Target, a pentatricopeptide repeat-containing protein from Acer: MYAESGEAESARKVFSDLKRKDTMAWTSMIIGLAMHGHGEEALSTFKRMQEDATVSPDQITYIGVLCACSHVGLVEKGQRHFTEMINVYGIEPTIEHYGCMVDLLSRAGYFEEAERLFRKQQQL

Starting binder, a nanobody (VHH): QVQLQESGGGLVQPGGSLRLSCAASGSISDFQAVGWYRQPPGKQREWVATILMLDFKEYADSVKGRFAISRDNAKNTVYLQMNDLKPEDTAVYYCNARFAREESWGQGTQVTVSS

In silico complex, binder last:
């Protein structure tokens, strides 16, 4: 669970103090960081998760990762993580993942590409 | 769905080169990702290379430096240039394209690397 400001420091400490971090703990921290404007920290946290051989990212983890990329404006990294989700982890993209990609492209100024992707999602 | 057709496969000696083509029935500039996968004899399909809609390119470690993916939007075609081919590259190669939640696969083209 993530909270703003001073509660954010408490959440980071609780997370740090966990003896074992399962996929849900990692995912919750990543999403909390991404949603509260700490996108670079969310991405660093994801890298640490990937280094832990006892856990694996899931589709919810990747919503947090792509959200972080979008808010920071890392269009290339966002596309690489989207491909990684499919090709490394075998995770099929959901409408929420494509929503993150539309947002990523829009924030980076790729408006025609974002609009085409958005329209295609609406047709489905 | 977009239709995809692979071509360019064949028999080649080790160290040789082949260029695979993936022709699409629609504009490939609209695709979020176009990629190549391969299925070696008796093994599961594995990812080879992907070109993203902003021309970012990614490769599996086993082919980095030997394979190059590219596209020609005017011809609606994605290419896989395969150099320094090895027997381990023997497989049926499949083209895949994703646009939003739609995914299309080609029927595959056989690549055989043997002396």

The site was mostly helical. It included a hydrophobic patch (Phe82, Tyr98, Met101, Leu117), a polar stretch from Glu76 to Asn87, a loop bearing Glu92, and the basic residues Arg116 and Lys120. All three nanobody CDRs and part of the framework touched it. Numbering is sequential along each chain and follows no antibody scheme.

Every structure and effect reported here came from computer modelling of the interface, not from measurement. Each variant was made from the incumbent, the best design up to that point, and compared with it.

## Arg98→Leu

Due to Arg98→Leu, the predicted interaction was severely undermined. In CDR3, arginine had lain against target Ile86 and formed a salt bridge with Glu92. The variant could not be placed reliably, but leucine has no charge, so losing that bridge was a plausible cause.

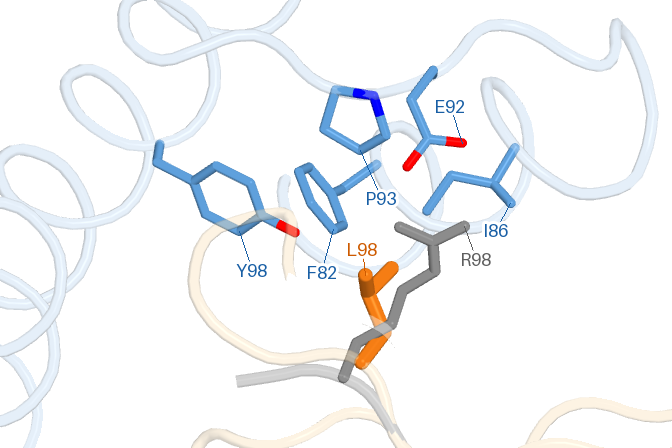
Arg98→Leu overlaid on the earlier pose near target Ile86 and Glu92, with the old side chain gray, the new one orange and target residues blue. Throughout, dashed lines are the polar contacts of just the one model drawn; the description keeps to bonds found in a majority of the models.

## Arg101→Trp

Predicted engagement of the target by the Arg101→Trp variant waned. This CDR3 arginine had touched target Ile95, Tyr98 and Leu124 and hydrogen-bonded to Gln121. The new pose was uncertain, though the large, rigid indole may have been hard to accommodate.

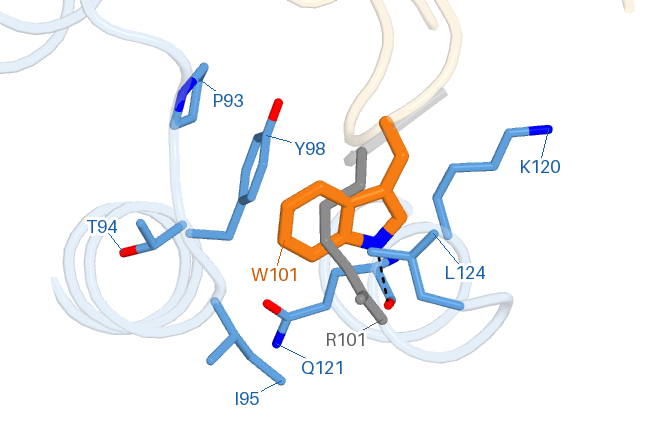
Arg101→Trp near target Ile95, Tyr98, Gln121 and Leu124.

## Ser29→Tyr

The Ser29→Tyr variant's modelled grip was looser than before. The CDR1 serine had only grazed target Arg116, and with no dependable pose for the variant, contacts did not explain the decline.

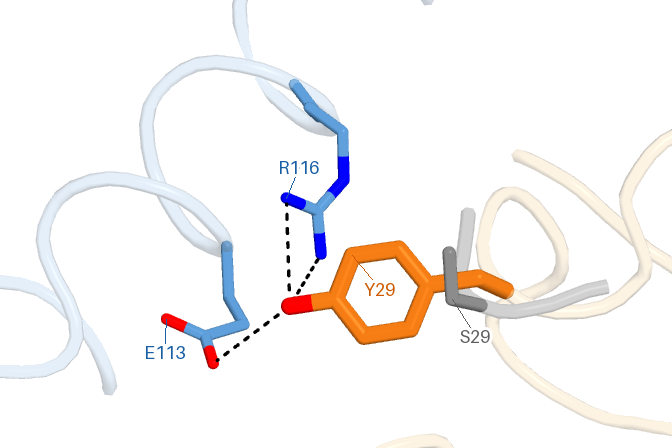
Ser29→Tyr near target Glu113 and Arg116.

## Gln32→Phe

As for Gln32→Phe, the binder was predicted to bind far better. Phenylalanine kept this CDR1 position's contacts with target Phe82 and Tyr98 and also reached Leu117. An aromatic ring probably suited the hydrophobic patch better than a polar amide. This variant became the incumbent.

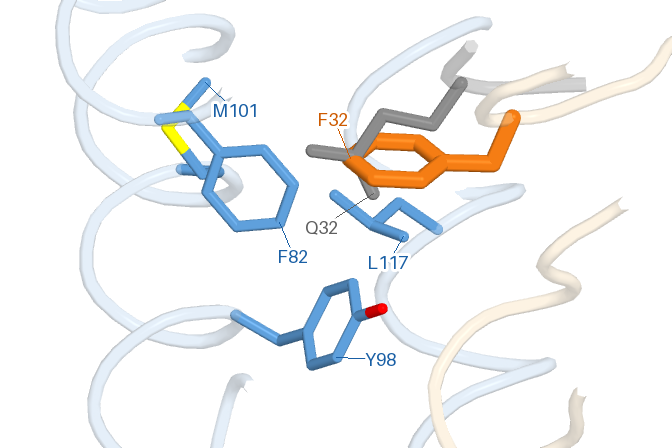
Gln32→Phe among target Phe82, Tyr98, Met101 and Leu117.

## Arg101→Tyr

Predicted binding with Arg101→Tyr held. In the incumbent, arginine touched target Ile95 and hydrogen-bonded to the Gln121 backbone. Tyrosine lost that bond but rested against Thr94, Ile95 and Leu124, apparently an even trade. The swap was not kept.

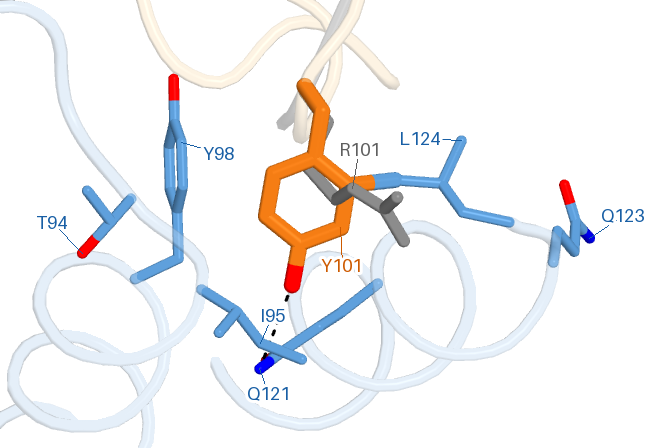
Arg101→Tyr near target Thr94, Ile95, Gln121 and Leu124.

## Leu54→Met

With Leu54→Met, binding was expected to be comparable. In CDR2, methionine preserved the contacts with target Leu105, Tyr110 and Glu113 but left Gln79, while binder Asp30 switched its salt bridge from target Arg116 to Lys120. Either hydrophobic side chain seemed adequate, and leucine stayed.

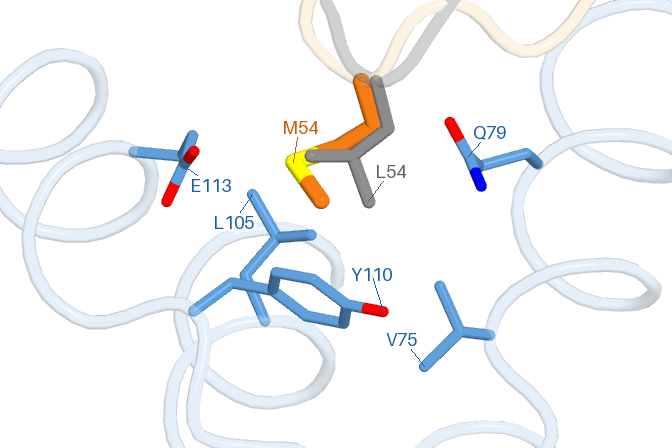
Leu54→Met near target Gln79, Leu105, Tyr110 and Glu113.

## Asp30→Ser

Asp30→Ser left the predicted interaction essentially undisturbed. The CDR1 salt bridge to target Arg116 vanished, and serine found no lasting partner. The bridge evidently added little, perhaps because water competed for both charges. The incumbent stood.

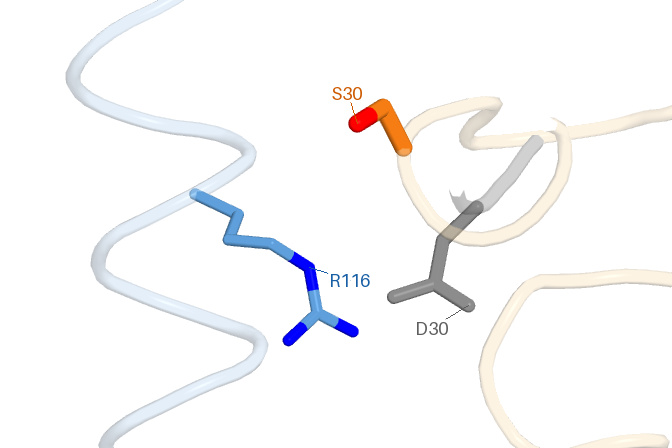
Asp30→Ser beside target Arg116.

## Phe32→Leu

Modelled engagement by the Phe32→Leu variant weakened. Leucine still touched target Phe82, Tyr98 and Leu117, so the list of partners did not explain the loss. A smaller, nonaromatic side chain may have filled the patch less completely.

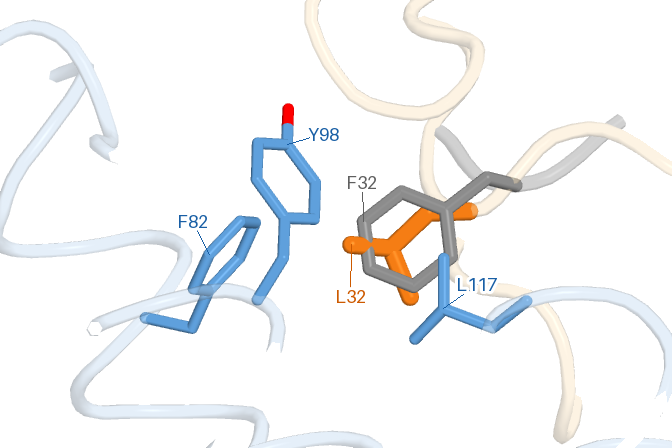
Phe32→Leu among target Phe82, Tyr98 and Leu117.

## Leu52→Tyr/Phe56→Ser

The Leu52→Tyr/Phe56→Ser variant's predicted grip was looser. Both CDR2 positions had rested on target Gln79. Tyrosine added hydrogen bonds to its backbone and to Thr83, while serine bonded to Gln79 but gave up the ring's packing there and on Arg80. The new bonds may not have repaid the lost packing, though neither swap was tested alone.

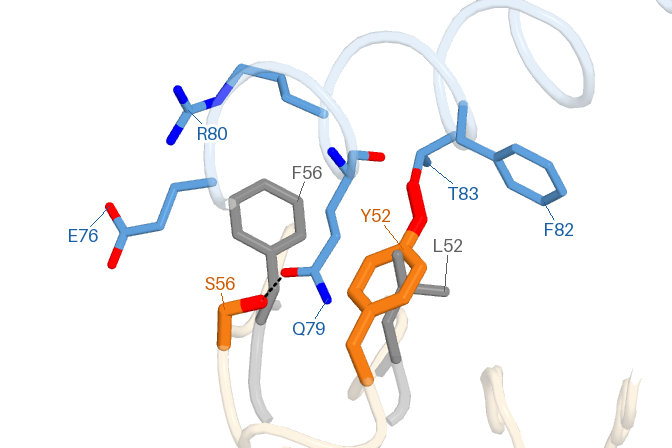
Leu52→Tyr/Phe56→Ser near target Gln79, Arg80 and Thr83.

## Phe32→Gly

As for Phe32→Gly, predicted binding ended up far worse. Glycine scarcely reached target Phe82, Tyr98 or Leu117. Binder Leu52 and Met53 picked up contacts with the patch, but apparently could not replace the ring.

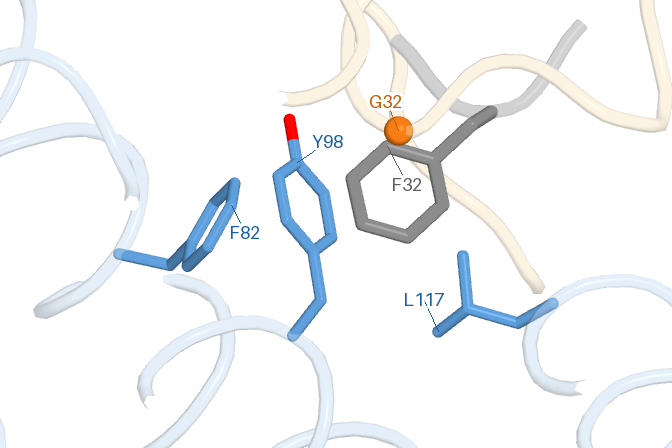
Phe32→Gly near target Phe82, Tyr98 and Leu117.

## Arg101→Ile

Predicted binding with Arg101→Ile improved. Isoleucine gave up the hydrogen bond to the target Gln121 backbone and settled against Thr94, Ile95 and Tyr98. A compact hydrophobic side chain seemed to fit this largely nonpolar surface better than arginine or the aromatics had. This variant became the incumbent.

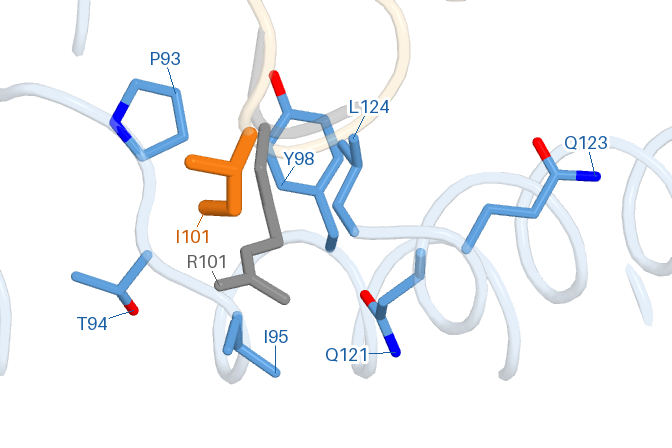
Arg101→Ile near target Thr94, Ile95, Tyr98 and Gln121.

## Phe56→Tyr/Phe99→Glu

With Phe56→Tyr/Phe99→Glu, binding was expected to be better. Tyrosine kept the ring's contacts with target Glu76, Gln79 and Arg80. In CDR3, glutamate still lay against target Lys120 and added a salt bridge to it. That charge pairing was a plausible source of the gain, but the swaps were not separated. Both entered the incumbent.

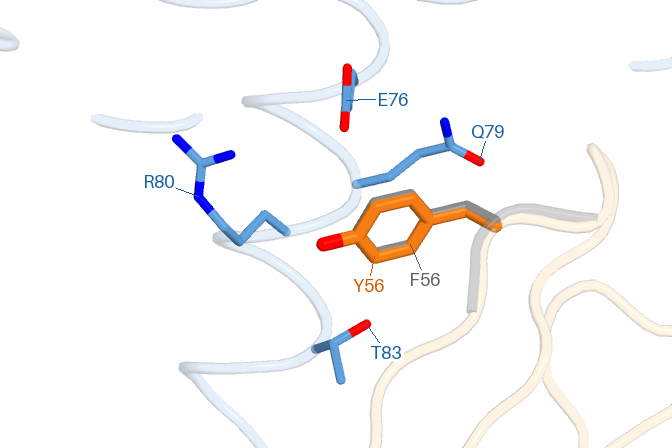
Phe56→Tyr near target Glu76, Gln79 and Arg80.

## Phe32→Ile/Ile101→Val

Due to Phe32→Ile/Ile101→Val, the modelled interaction was badly undermined. Binder Ile32 touched the same hydrophobic patch as the ring had, while Val101 lost target Thr94 and Ile95, kept Tyr98 and gained Leu124. Both side chains were smaller, and either could have loosened the packing.

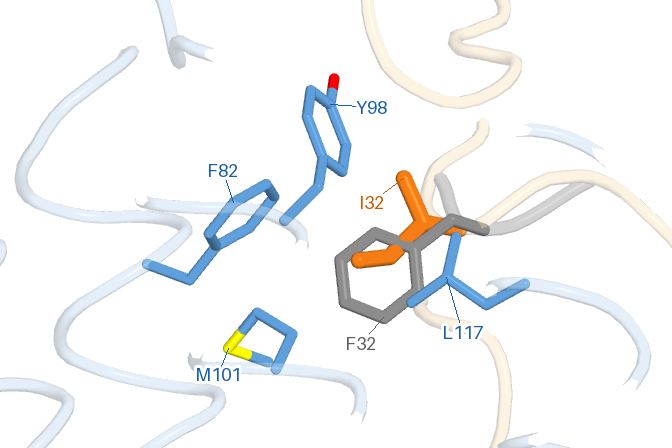
Phe32→Ile among target Phe82, Tyr98, Met101 and Leu117.

## Glu99→Asp/Ile101→Tyr

Predicted engagement by the Glu99→Asp/Ile101→Tyr variant waned. Aspartate kept the salt bridge to target Lys120 and took over a backbone hydrogen bond to Tyr98 from binder Ala100. Tyrosine left target Thr94 and Tyr98 for Gln121 and Leu124, keeping Ile95. The result was consistent with the earlier preference for isoleucine, though aspartate may have contributed.

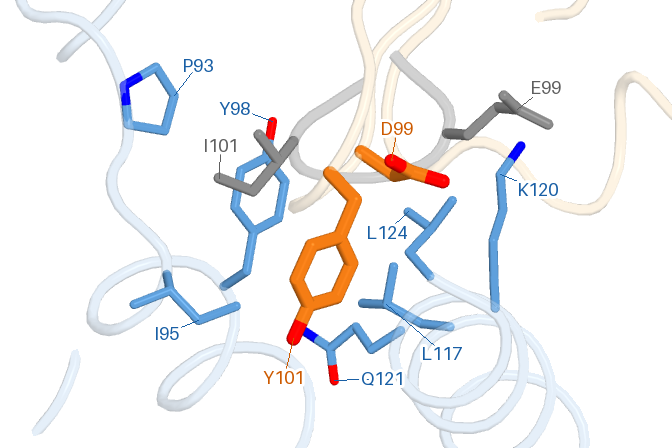
Glu99→Asp/Ile101→Tyr near target Ile95, Tyr98, Lys120 and Gln121.

## Ser29→Asp/Leu52→Arg

The Ser29→Asp/Leu52→Arg variant's predicted grip was far looser. In the incumbent, Ser29 made a backbone hydrogen bond to target Arg116, and Leu52 rested on target Gln79. No trustworthy pose emerged, so the loss could not be traced to either new charge.

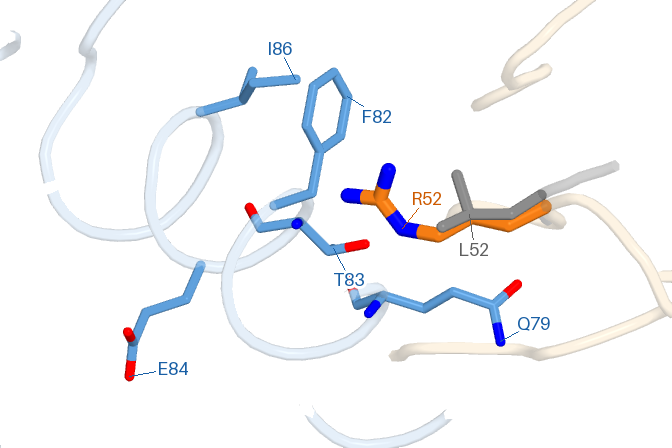
Leu52→Arg overlaid on the earlier pose near target Gln79, Phe82 and Thr83.

## Ala100→Gly

As for Ala100→Gly, the binder was predicted to bind about as well as before. This CDR3 position lost its packing against target Tyr98, Lys120 and Gln121 but retained the backbone hydrogen bond to Tyr98. The methyl group therefore seemed dispensable, though the incumbent kept it.

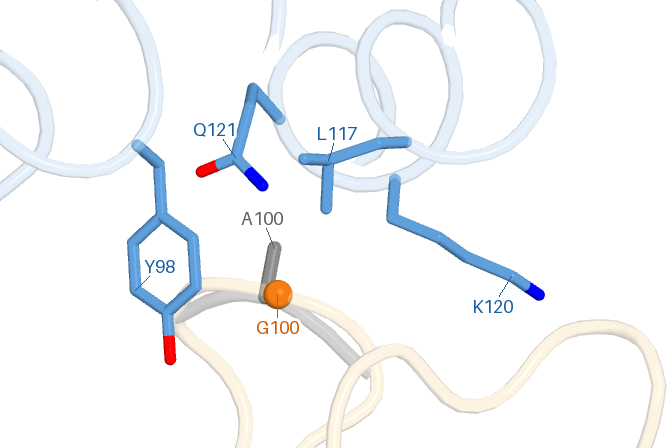
Ala100→Gly near target Tyr98, Lys120 and Gln121.

## Ala100→Leu/Ile101→Val

Predicted binding with Ala100→Leu/Ile101→Val worsened. Leucine kept alanine's contacts and added target Leu117, while valine lost target Thr94. Crowding at binder position 100 or thinner packing at 101 could each have been responsible.

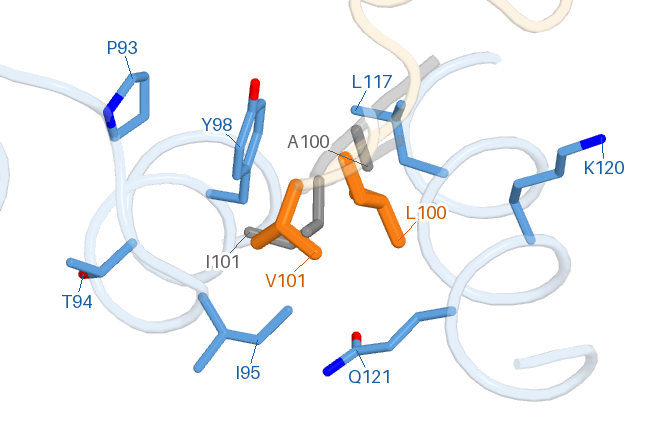
Ala100→Leu/Ile101→Val near target Thr94, Tyr98, Leu117 and Lys120.

## What the predictions favored

The best design carried Gln32→Phe/Phe56→Tyr/Phe99→Glu/Arg101→Ile. Its interface was modelled with confidence, and it was predicted to bind far better than the starting nanobody.

Final sequence: QVQLQESGGGLVQPGGSLRLSCAASGSISDFFAVGWYRQPPGKQREWVATILMLDYKEYADSVKGRFAISRDNAKNTVYLQMNDLKPEDTAVYYCNAREAIEESWGQGTQVTVSS

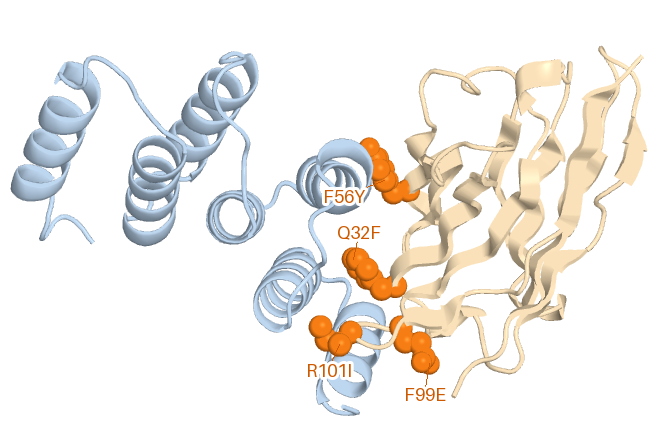
The final complex, with the target pale blue, the binder pale orange and side chains that differ from the start as orange spheres.

Above all, the predictions favored phenylalanine at binder position 32, against target Phe82, Tyr98, Met101 and Leu117, and arginine at binder position 98, paired with target Glu92. Isoleucine was preferred at binder position 101, against target Thr94, Ile95 and Tyr98. Tyrosine at binder position 56, over target Gln79 and Arg80, and glutamate at 99, facing target Lys120, were favored as a pair. The binder tolerated serine at 30, methionine at 54 and glycine at 100.

The predictions argued against smaller or nonaromatic residues at binder position 32, leucine at 98, tryptophan at 101 and tyrosine at 29. Replacing binder Leu52, stripping the ring from 56, enlarging Ala100 and shortening Ile101 to valine also fared poorly, although each was tried only alongside another swap.